Interviewer: The binder covers a largely helical surface of a carrier domain-containing protein from Actinomycetes, where nonpolar patches lie among charged and polar side chains. The target sequence is: MHTWDQRFESLLRAVLHDLPDDQQLTADLDTRAAGLTSLAAVDLLLNIEAAYGISIPEDLLKFESFRTPGALWSLVSLVVDRAADTDIANR

The binder is an antibody Fv, numbered sequentially along each chain, and starts as: VH: DVQLQESGPSLVKPSQTLSLTCSVTGDSITRGYWSWIRKFPGNRLEYMGYVFPGGSANYNPSLKSRISITRDTSKNQYYLDLNSVTTEDTATYYCANGVLQYWGQGTLVTVSA VL: DIVLTQSPATLSVTPGNSVSLSCRASQSVSKYFHWYQQKSHESPRLLIKYIKKLESGIPSRFSGSGSGTDFTLSINSVETEDFGMYFCQQDKSTPFTFGGGTKLEIK

Predicted complex (target, then binder):
């Protein structure tokens, strides 16, 4: 069971060309076996940043973050959580 | 930098299809996803749906039998079609990017006999 | 559908005073909660994303707080340019929804 939204689902399926439309996108799916290339991973990152209005810090980007949908969603969720914890009063 | 502008008819008759175009400049619609929102008289906002550059779309269930959102990446435009309109579809229609950071100016569409 | 209930519907304030606007969600929206301003004859403007993150170009007198289901937009020392409509919005679950709005007007 995954907890991501339809936006994440659609973005990831757009670069997983070897994943059949009727196959579930699971959190532990091997993205390389599903067709993710290094070039497409960069494009996916940019599209995620645009879709969620976030900027993923370079030091959080790991090769392993793209290996499975669950790992990538965890990275997105972490950056969203950090944005949600930003408090103007703490500046 | 990023600008969106709606265009289309301001008056549509009941039972017809409302068709609007969003023209985007300063960014490519090949990134992210792109939305349509409408504001009814009385200040109620409704998120209608969005489309990705590859053509997949997500629609508000209240509209899914009547709505189509499509795009033409070569023109950097995306489109709203709303079928079988009634006077209840009278609203100001906005296009916006996926995070709703950049909005068009809005276009009032009146559905009247 | 996740219903967002904003209160009050109208808030009258003298410039220089501070105000808070409330939005309650019918179920948890986690962090996927945002605030918009709409002035007369203008399009909505994103003020705050993800509960607390102030959008670039928005004055620091605006702030957001809350969690899960209860959220607050605060305006410290309201200026005349701040009058208008304020909407909350969630993008946790489809369909994405907006609150009914709070009108901020001069007292």
């Amino acid at each position: 069971m995954h907890t991501w939204d339809q936006r994440f689902e659609s973005l990831l399926r757009a670069v997983l060309h070897d994943l059949p439309d009727d196959q579930q996108l699971t959190a532990d799916l091997d993205t390389r076996a599903a067709g993710l290339t290094s070039l497409a991973a960069v494009d996916l990152l940019l599209n995620i940043e645009a879709a969620y209005g976030i900027s993923i810090p370079e030091d959080l980007l790991k090769f392993e973050s793209f290996r499975t949908p669950g790992a990538l969603w965890s990275l997105v969720s972490l950056v969203v959580d950090r944005a949600a914890d930003t408090d103007i009063a703490n500046r | 930098d990023v600008q969106l502008q709606e265009s289309g008819p301001s008056l549509v008759k009941p039972s017809q299809t409302l068709s609007l175009t969003c023209s985007v400049t300063g960014d490519s619609i090949t990134r992210g996803y792109w939305s349509w929102i409408r504001k009814f008289p009385g200040n109620r906002l409704e998120y209608m749906g969005y489309v990705f550059p590859g053509g997949s779309a997500n629609y508000n269930p209240s509209l899914k039998s009547r709505i189509s959102i499509t795009r033409d990446t070569s023109k950097n435009q995306y489109y709203l079609d709303l079928n079988s309109v009634t006077t209840e579809d009278t609203a100001t229609y906005y296009c916006a990017n996926g995070v709703l950071q950049y909005w068009g100016q809005g276009t009032l569409v009146t559905v009247s006999a | 559908d996740i219903v967002l209930t904003q209160s009050p519907a109208t808030l009258s304030v003298t410039p220089g005073n501070s105000v808070s606007l409330s939005c309650r969600a019918s179920q948890s929206v986690s962090k996927y909660f945002h605030w918009y301003q709409q002035k007369s004859h203008e399009s909505p403007r994103l003020l705050i994303k993800y509960i607390k993150k102030l959008e670039s170009g928005i004055p620091s007198r605006f702030s957001g707080s809350g969690s899960g289901t209860d959220f607050t937009l605060s305006i410290n020392s309201v200026e005349t340019e701040d009058f208008g409509m304020y909407f909350c919005q969630q993008d946790k679950s489809t369909p994405f929804t907006f609150g009914g709005g709070t009108k901020l007007e001069i007292k």

What holds them together?

Designer: Target Arg7 forms a salt bridge with light Asp91 amid several aromatic rings. Heavy Arg31 pairs with target Asp43, while heavy Val99, light Tyr32 and light Tyr50 gather around target Tyr52. Every structure and effect on binding here comes from computation, not experiment.

Interviewer: Is heavy Gly32 to Thr, with light Lys53 to Leu, harmful or helpful?

Designer: Very harmful, the prediction says. Originally, heavy Gly32 hydrogen-bonds through its backbone to target Asn47, and light Lys53 rests against target Ala83. The variant has no reliable pose, so neither substitution can be singled out.

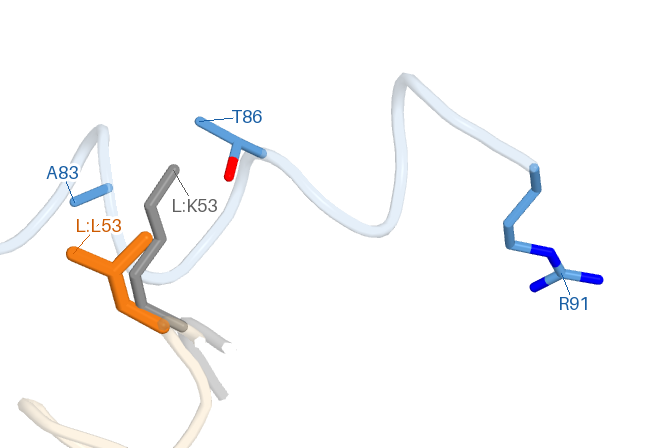
Light Lys53 to Leu near target Ala83, Thr86 and Arg91, with the old side chain gray, the new orange and target residues blue. Here and below, any dashes link polar atoms that lie close in one sampled model; a bond that most other predictions lack is treated as absent in the text.

Interviewer: Would light Leu54 to Phe with light Phe96 to Leu hurt the binder's grip?

Designer: Yes, predicted binding weakens greatly. Light Leu54 has no steady target contact, whereas light Phe96 lies against target Arg7. Losing that ring may matter, but no dependable structure emerges to show it.

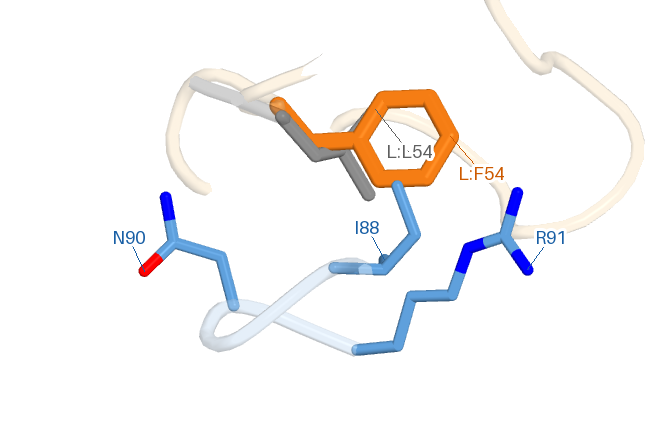
Light Leu54 to Phe, with target Ile88, Asn90 and Arg91.

Interviewer: To decide what to keep, should we expect worse binding from light Tyr50 to Phe with light Lys52 to His?

Designer: Yes, it is predicted to be far worse than the start. Light Tyr50 hydrogen-bonds to the backbone of target Tyr52, and light Lys52 meets target Ala84 and Thr86. Phenylalanine lacks the bonding hydroxyl, though the variant's placement is uncertain.

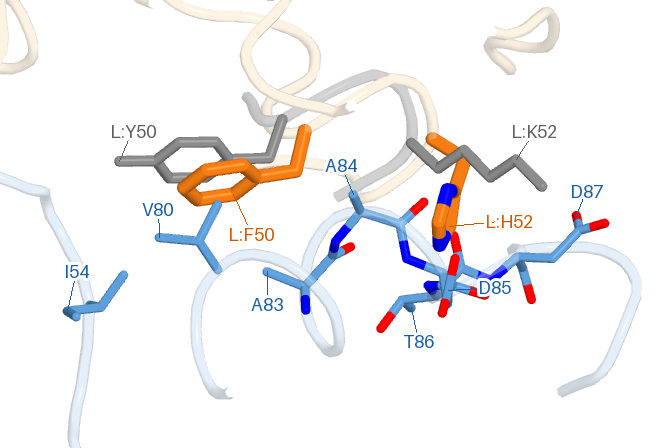
Light Tyr50 to Phe and Lys52 to His, overlaid on the earlier pose near target Ile54, Val80, Ala84 and Thr86.

Interviewer: Where does heavy Gly32 to Glu with light Tyr32 to Phe stand?

Designer: Far behind the start in predicted binding, with no trustworthy pose. Light Tyr32 originally touches target Tyr52, Trp73 and Val80. Both rounds replacing heavy Gly32 fare badly, suggesting little room beside target Asn47, but neither isolates that position.

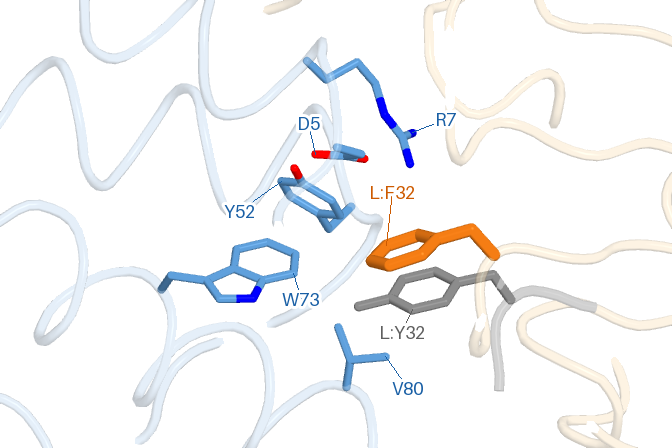
Light Tyr32 to Phe, with target Tyr52, Trp73 and Val80.

Interviewer: Does heavy Gly54 to Asp enhance affinity?

Designer: No, predicted affinity falls sharply. This glycine has no steady target contact and the variant cannot be placed reliably, so contacts offer no explanation. Perhaps the loop needs glycine's flexibility or tolerates charge poorly.

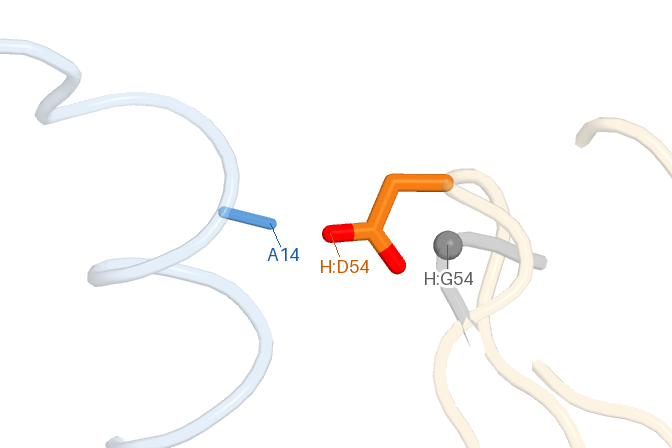
Heavy Gly54 to Asp, with target Ala14.

Interviewer: Is light Tyr50 to Phe alone harmful or helpful?

Designer: Harmful, as modelled. The ring still covers target Val80, Ala83 and Ala84, but loses target Ile54 and the hydrogen bond to target Tyr52's backbone. The hydroxyl probably helps seat the ring. The start remains the best design so far.

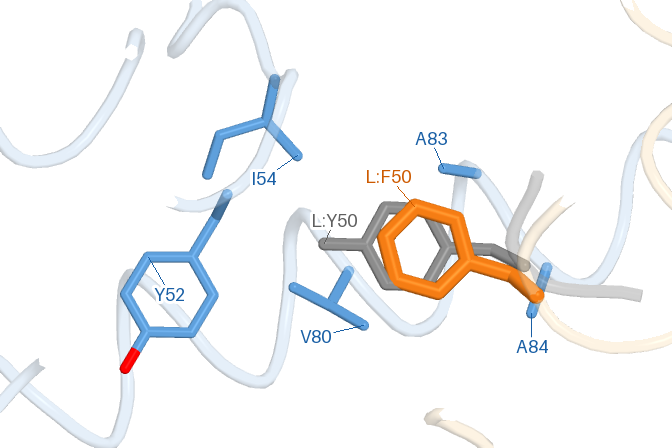
Light Tyr50 to Phe, with target Tyr52, Ile54, Val80, Ala83 and Ala84.

Interviewer: Would heavy Ser56 to Ala with light Phe96 to Tyr hurt the grip?

Designer: No, predicted binding improves, and both carry forward. Heavy position 56 gives up a faint contact with target Ser10, and light Tyr96 only grazes target Arg7, where phenylalanine packed. Heavy Arg31 gains packing against target Asn47, while heavy Tyr50 loses it against target Arg7. These mixed changes don't clearly explain the gain.

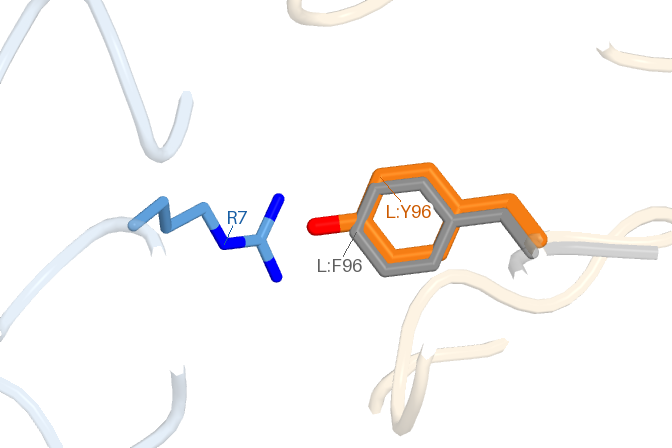
Light Phe96 to Tyr, with target Arg7.

Interviewer: Should heavy Gly54 to Asp with heavy Val99 to Asn bind worse than that new design?

Designer: Yes, much worse by prediction. Heavy Asp54 just brushes target Ala14. Heavy Val99 packs against target Ala51 and Tyr52, whereas asparagine only skims that stretch, and heavy Arg31 loses its packing with target Asn47. Both substitutions may contribute.

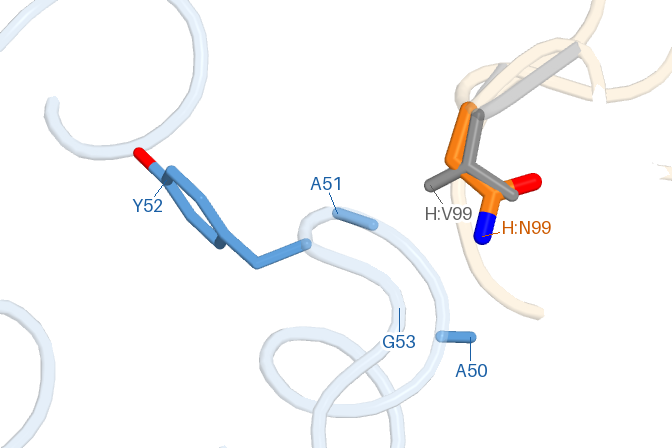
Heavy Val99 to Asn, with target Ala50, Ala51, Tyr52 and Gly53.

Interviewer: Where does heavy Val99 to Asn with light Tyr32 to Phe stand?

Designer: Behind the best design so far in computed binding. The asparagine again makes only glancing contact, and heavy Arg31 again loses packing with target Asn47. Light Phe32 keeps target Tyr52 but trades target Val80 for Trp73.

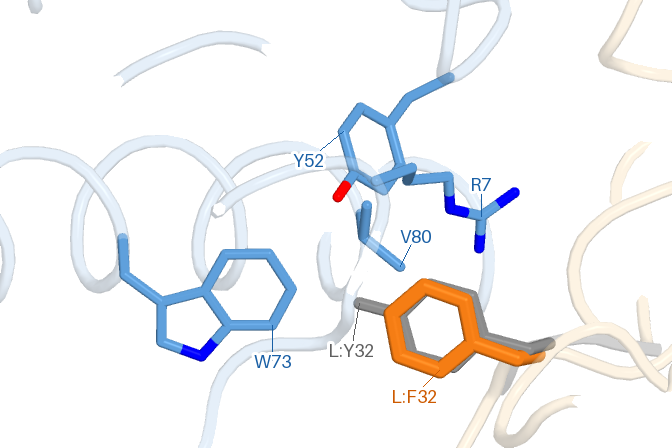
Light Tyr32 to Phe, with target Arg7, Tyr52, Trp73 and Val80.

Interviewer: Does heavy Val99 to Asn by itself enhance affinity?

Designer: No, predicted affinity is diminished. Packing against target Ala51 and Tyr52 fades, and heavy Arg31 stops packing against target Leu46 and Asn47. A polar amide seems a poor replacement for valine's methyl groups on this nonpolar patch. That could account for much of the previous round's loss.

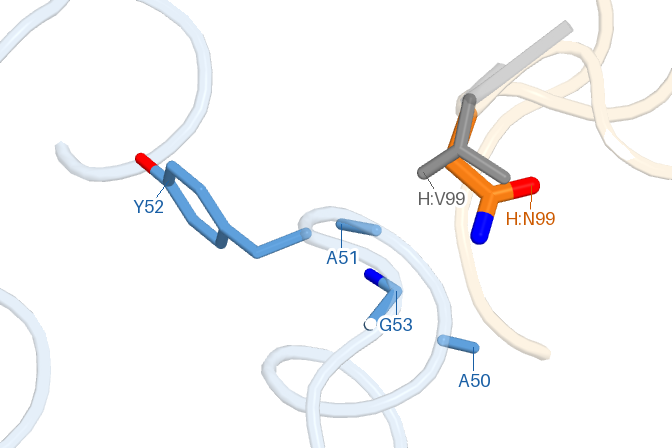
Heavy Val99 to Asn beside target Ala50 through Gly53.

Interviewer: Is light Lys31 to Ile with light Tyr32 to Phe harmful or helpful?

Designer: Strongly harmful, as predicted binding goes. Light position 31 shifts from target Asp81 and Ala84 onto Val80, while light Phe32 leaves that valine for target Trp73. Light Lys52 gains a salt bridge to target Asp85, but heavy Val99 loses target Ala51 and light Tyr50 loses target Ala83. The branched isoleucine may unsettle its neighbors, though its effect isn't isolated.

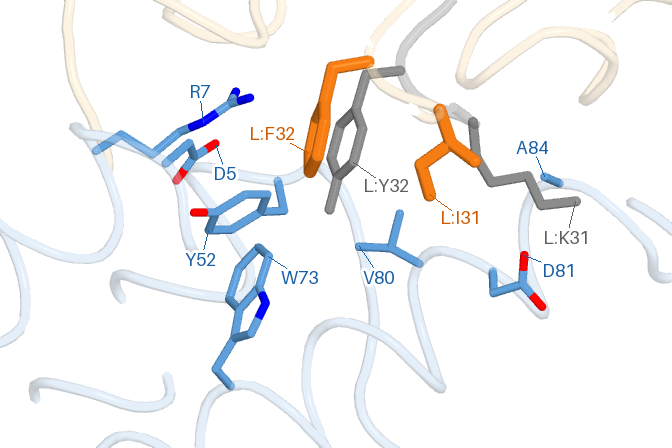
Light Lys31 to Ile and Tyr32 to Phe, with target Tyr52, Trp73, Val80, Asp81 and Ala84.

Interviewer: Would light Lys31 to Ala hurt the grip?

Designer: No, it is expected to improve it, and it is kept. Lysine lay against target Asp81 and Ala84 without a salt bridge, and alanine only brushes those residues and target Val80. Light Ile51 gains contact with target Ala84, while light Lys52 loses target Thr86. Trimming a long, flexible side chain may let the neighboring loop settle against the helix.

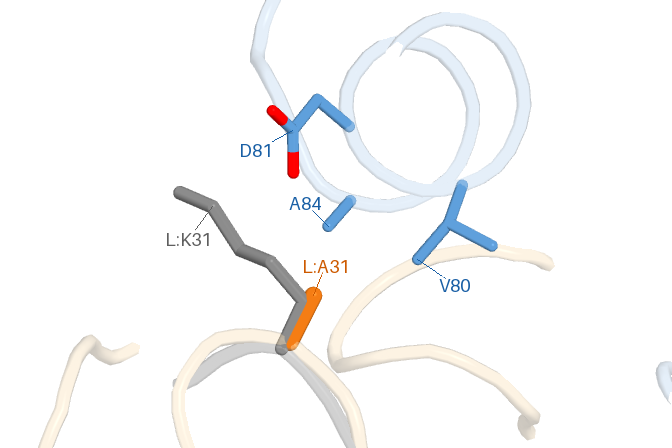
Light Lys31 to Ala, with target Val80, Asp81 and Ala84.

Interviewer: Should heavy Asn58 to Leu with heavy Leu100 to Gly bind worse than the best design so far?

Designer: No, better by prediction, so both stay. Heavy Leu58 packs against target Gln6, which asparagine hardly reached, while heavy position 100 has no steady contact either way. Heavy Arg31 adds hydrogen bonds to target Asn47 and the Asp43 backbone, plus packing with target Ala50. Heavy Phe52 loses target Leu11, and light Ile51 loses target Ala84. Leucine's packing or a loop adjustment around glycine could be responsible.

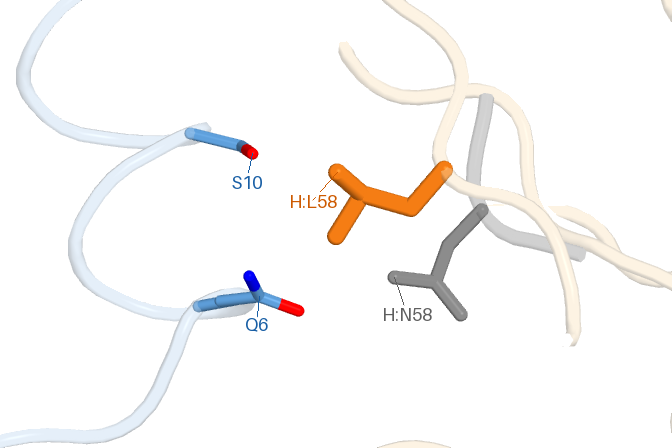
Heavy Asn58 to Leu, with target Gln6 and Ser10.

Interviewer: Where does light Asp91 to Tyr stand against that design?

Designer: Far behind in predicted binding. Light Asp91 holds target Arg7 through a salt bridge, a backbone hydrogen bond and packing. Tyrosine removes the negative charge and adds bulk. Either could be costly, but there is no credible pose to distinguish them.

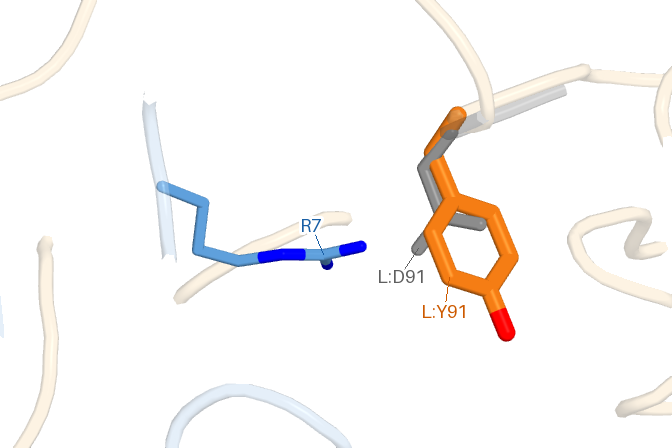
Light Asp91 to Tyr, overlaid on the earlier pose beside target Arg7.

Interviewer: Does light Tyr50 to Trp enhance affinity?

Designer: No, predicted affinity is comparable, so tyrosine stays. Tryptophan keeps target Ile54, Val80, Ala83 and Ala84, and packs against target Tyr52 instead of hydrogen-bonding to it. Light Lys49 also loses its bond to target Gly53's backbone. The larger ring may repay those losses with packing that phenylalanine cannot supply.

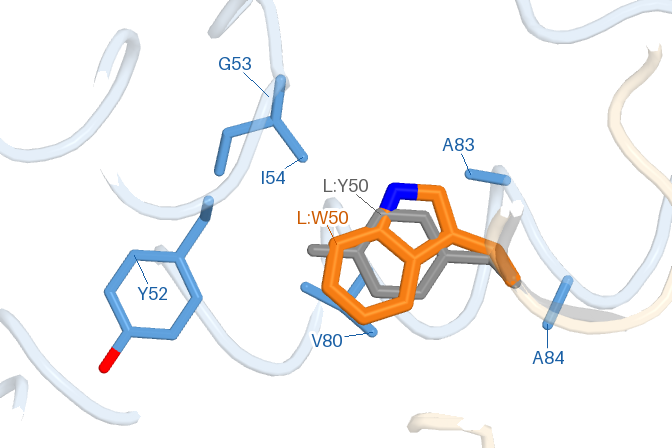
Light Tyr50 to Trp, with target Tyr52, Gly53, Ile54 and Val80.

Interviewer: Is heavy Leu58 to His with light Lys92 to His harmful or helpful?

Designer: Harmful, as modelled. Heavy His58 keeps the packing with target Gln6 and adds hydrogen bonds to it and target Ser10, while light position 92 still only grazes target Asp5. However, target Asn47 loses its hydrogen bond from heavy Arg31 and its packing with heavy Pro53, and light Asp91 loses packing with target Arg7. The new bonds apparently don't cover those costs.

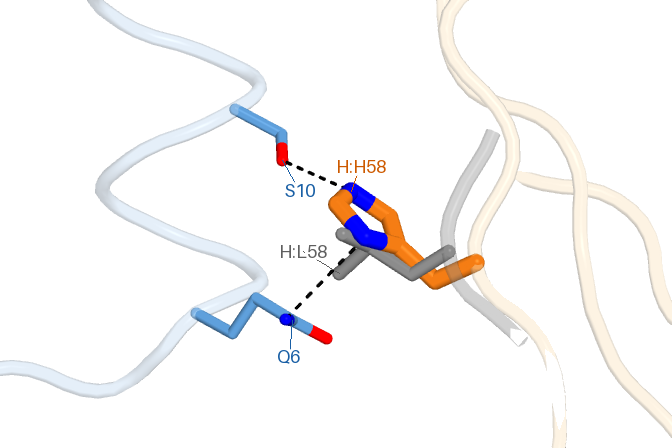
Heavy Leu58 to His, with target Gln6 and Ser10.

Interviewer: Would heavy Phe52 to Val hurt the grip?

Designer: Yes, predicted binding weakens severely. The ring lies against target Arg7 and Ser10. Valine is probably too short to replace that broad surface, although the variant yields no reliable pose.

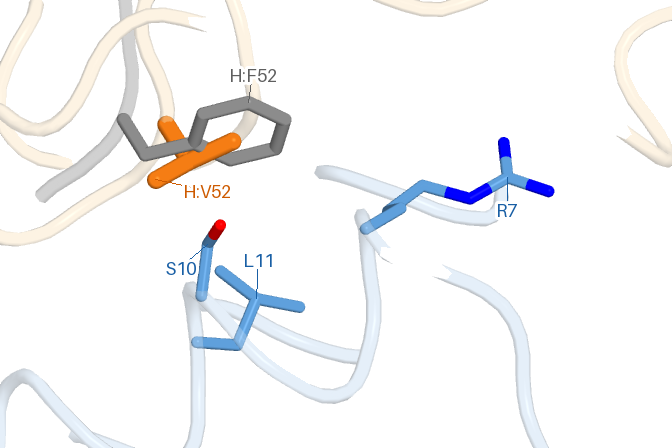
Heavy Phe52 to Val, overlaid on the earlier pose near target Arg7, Ser10 and Leu11.

Interviewer: Which design comes out best overall?

Designer: The one combining heavy Ser56 to Ala, Asn58 to Leu and Leu100 to Gly with light Lys31 to Ala and Phe96 to Tyr. It is predicted to bind far better than the start, with a confidently modelled interface. Its sequence is: VH: DVQLQESGPSLVKPSQTLSLTCSVTGDSITRGYWSWIRKFPGNRLEYMGYVFPGGAALYNPSLKSRISITRDTSKNQYYLDLNSVTTEDTATYYCANGVGQYWGQGTLVTVSA VL: DIVLTQSPATLSVTPGNSVSLSCRASQSVSAYFHWYQQKSHESPRLLIKYIKKLESGIPSRFSGSGSGTDFTLSINSVETEDFGMYFCQQDKSTPYTFGGGTKLEIK

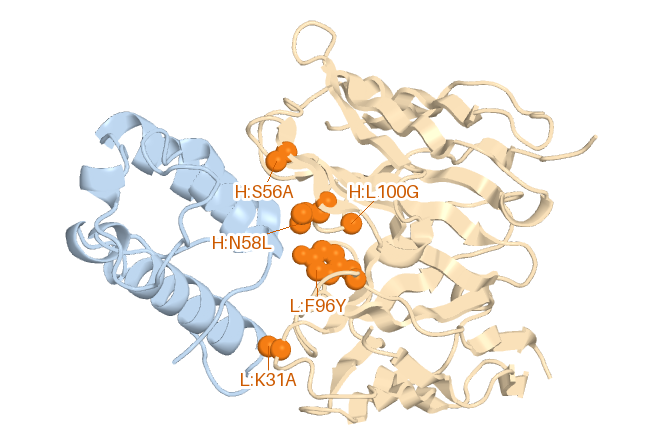
The final complex, with the target pale blue, the binder pale orange and side chains that differ from the start as orange spheres.

Interviewer: What does this target want from a binder?

Designer: The predictions favor surrounding target Arg7 with an acid at light 91 and aromatic rings at heavy 33 and 52. They favor nonpolar valine at heavy 99 against target Ala51 and Tyr52, and tyrosine or tryptophan at light 50, reaching from target Tyr52 to the helix bearing Val80. The best model also keeps heavy Arg31 on target Asp43 and Asn47, and light Tyr32 on target Tyr52 and Val80.

At the edges, they favor small alanine at light 31. Leucine at heavy 58, against target Gln6, is supported only together with heavy Gly100, and heavy Ala56 only together with light Tyr96. They argue against aspartate at heavy 54, asparagine at heavy 99, valine at heavy 52, phenylalanine at light 50, tyrosine at light 91 and, less certainly, replacing heavy Gly32.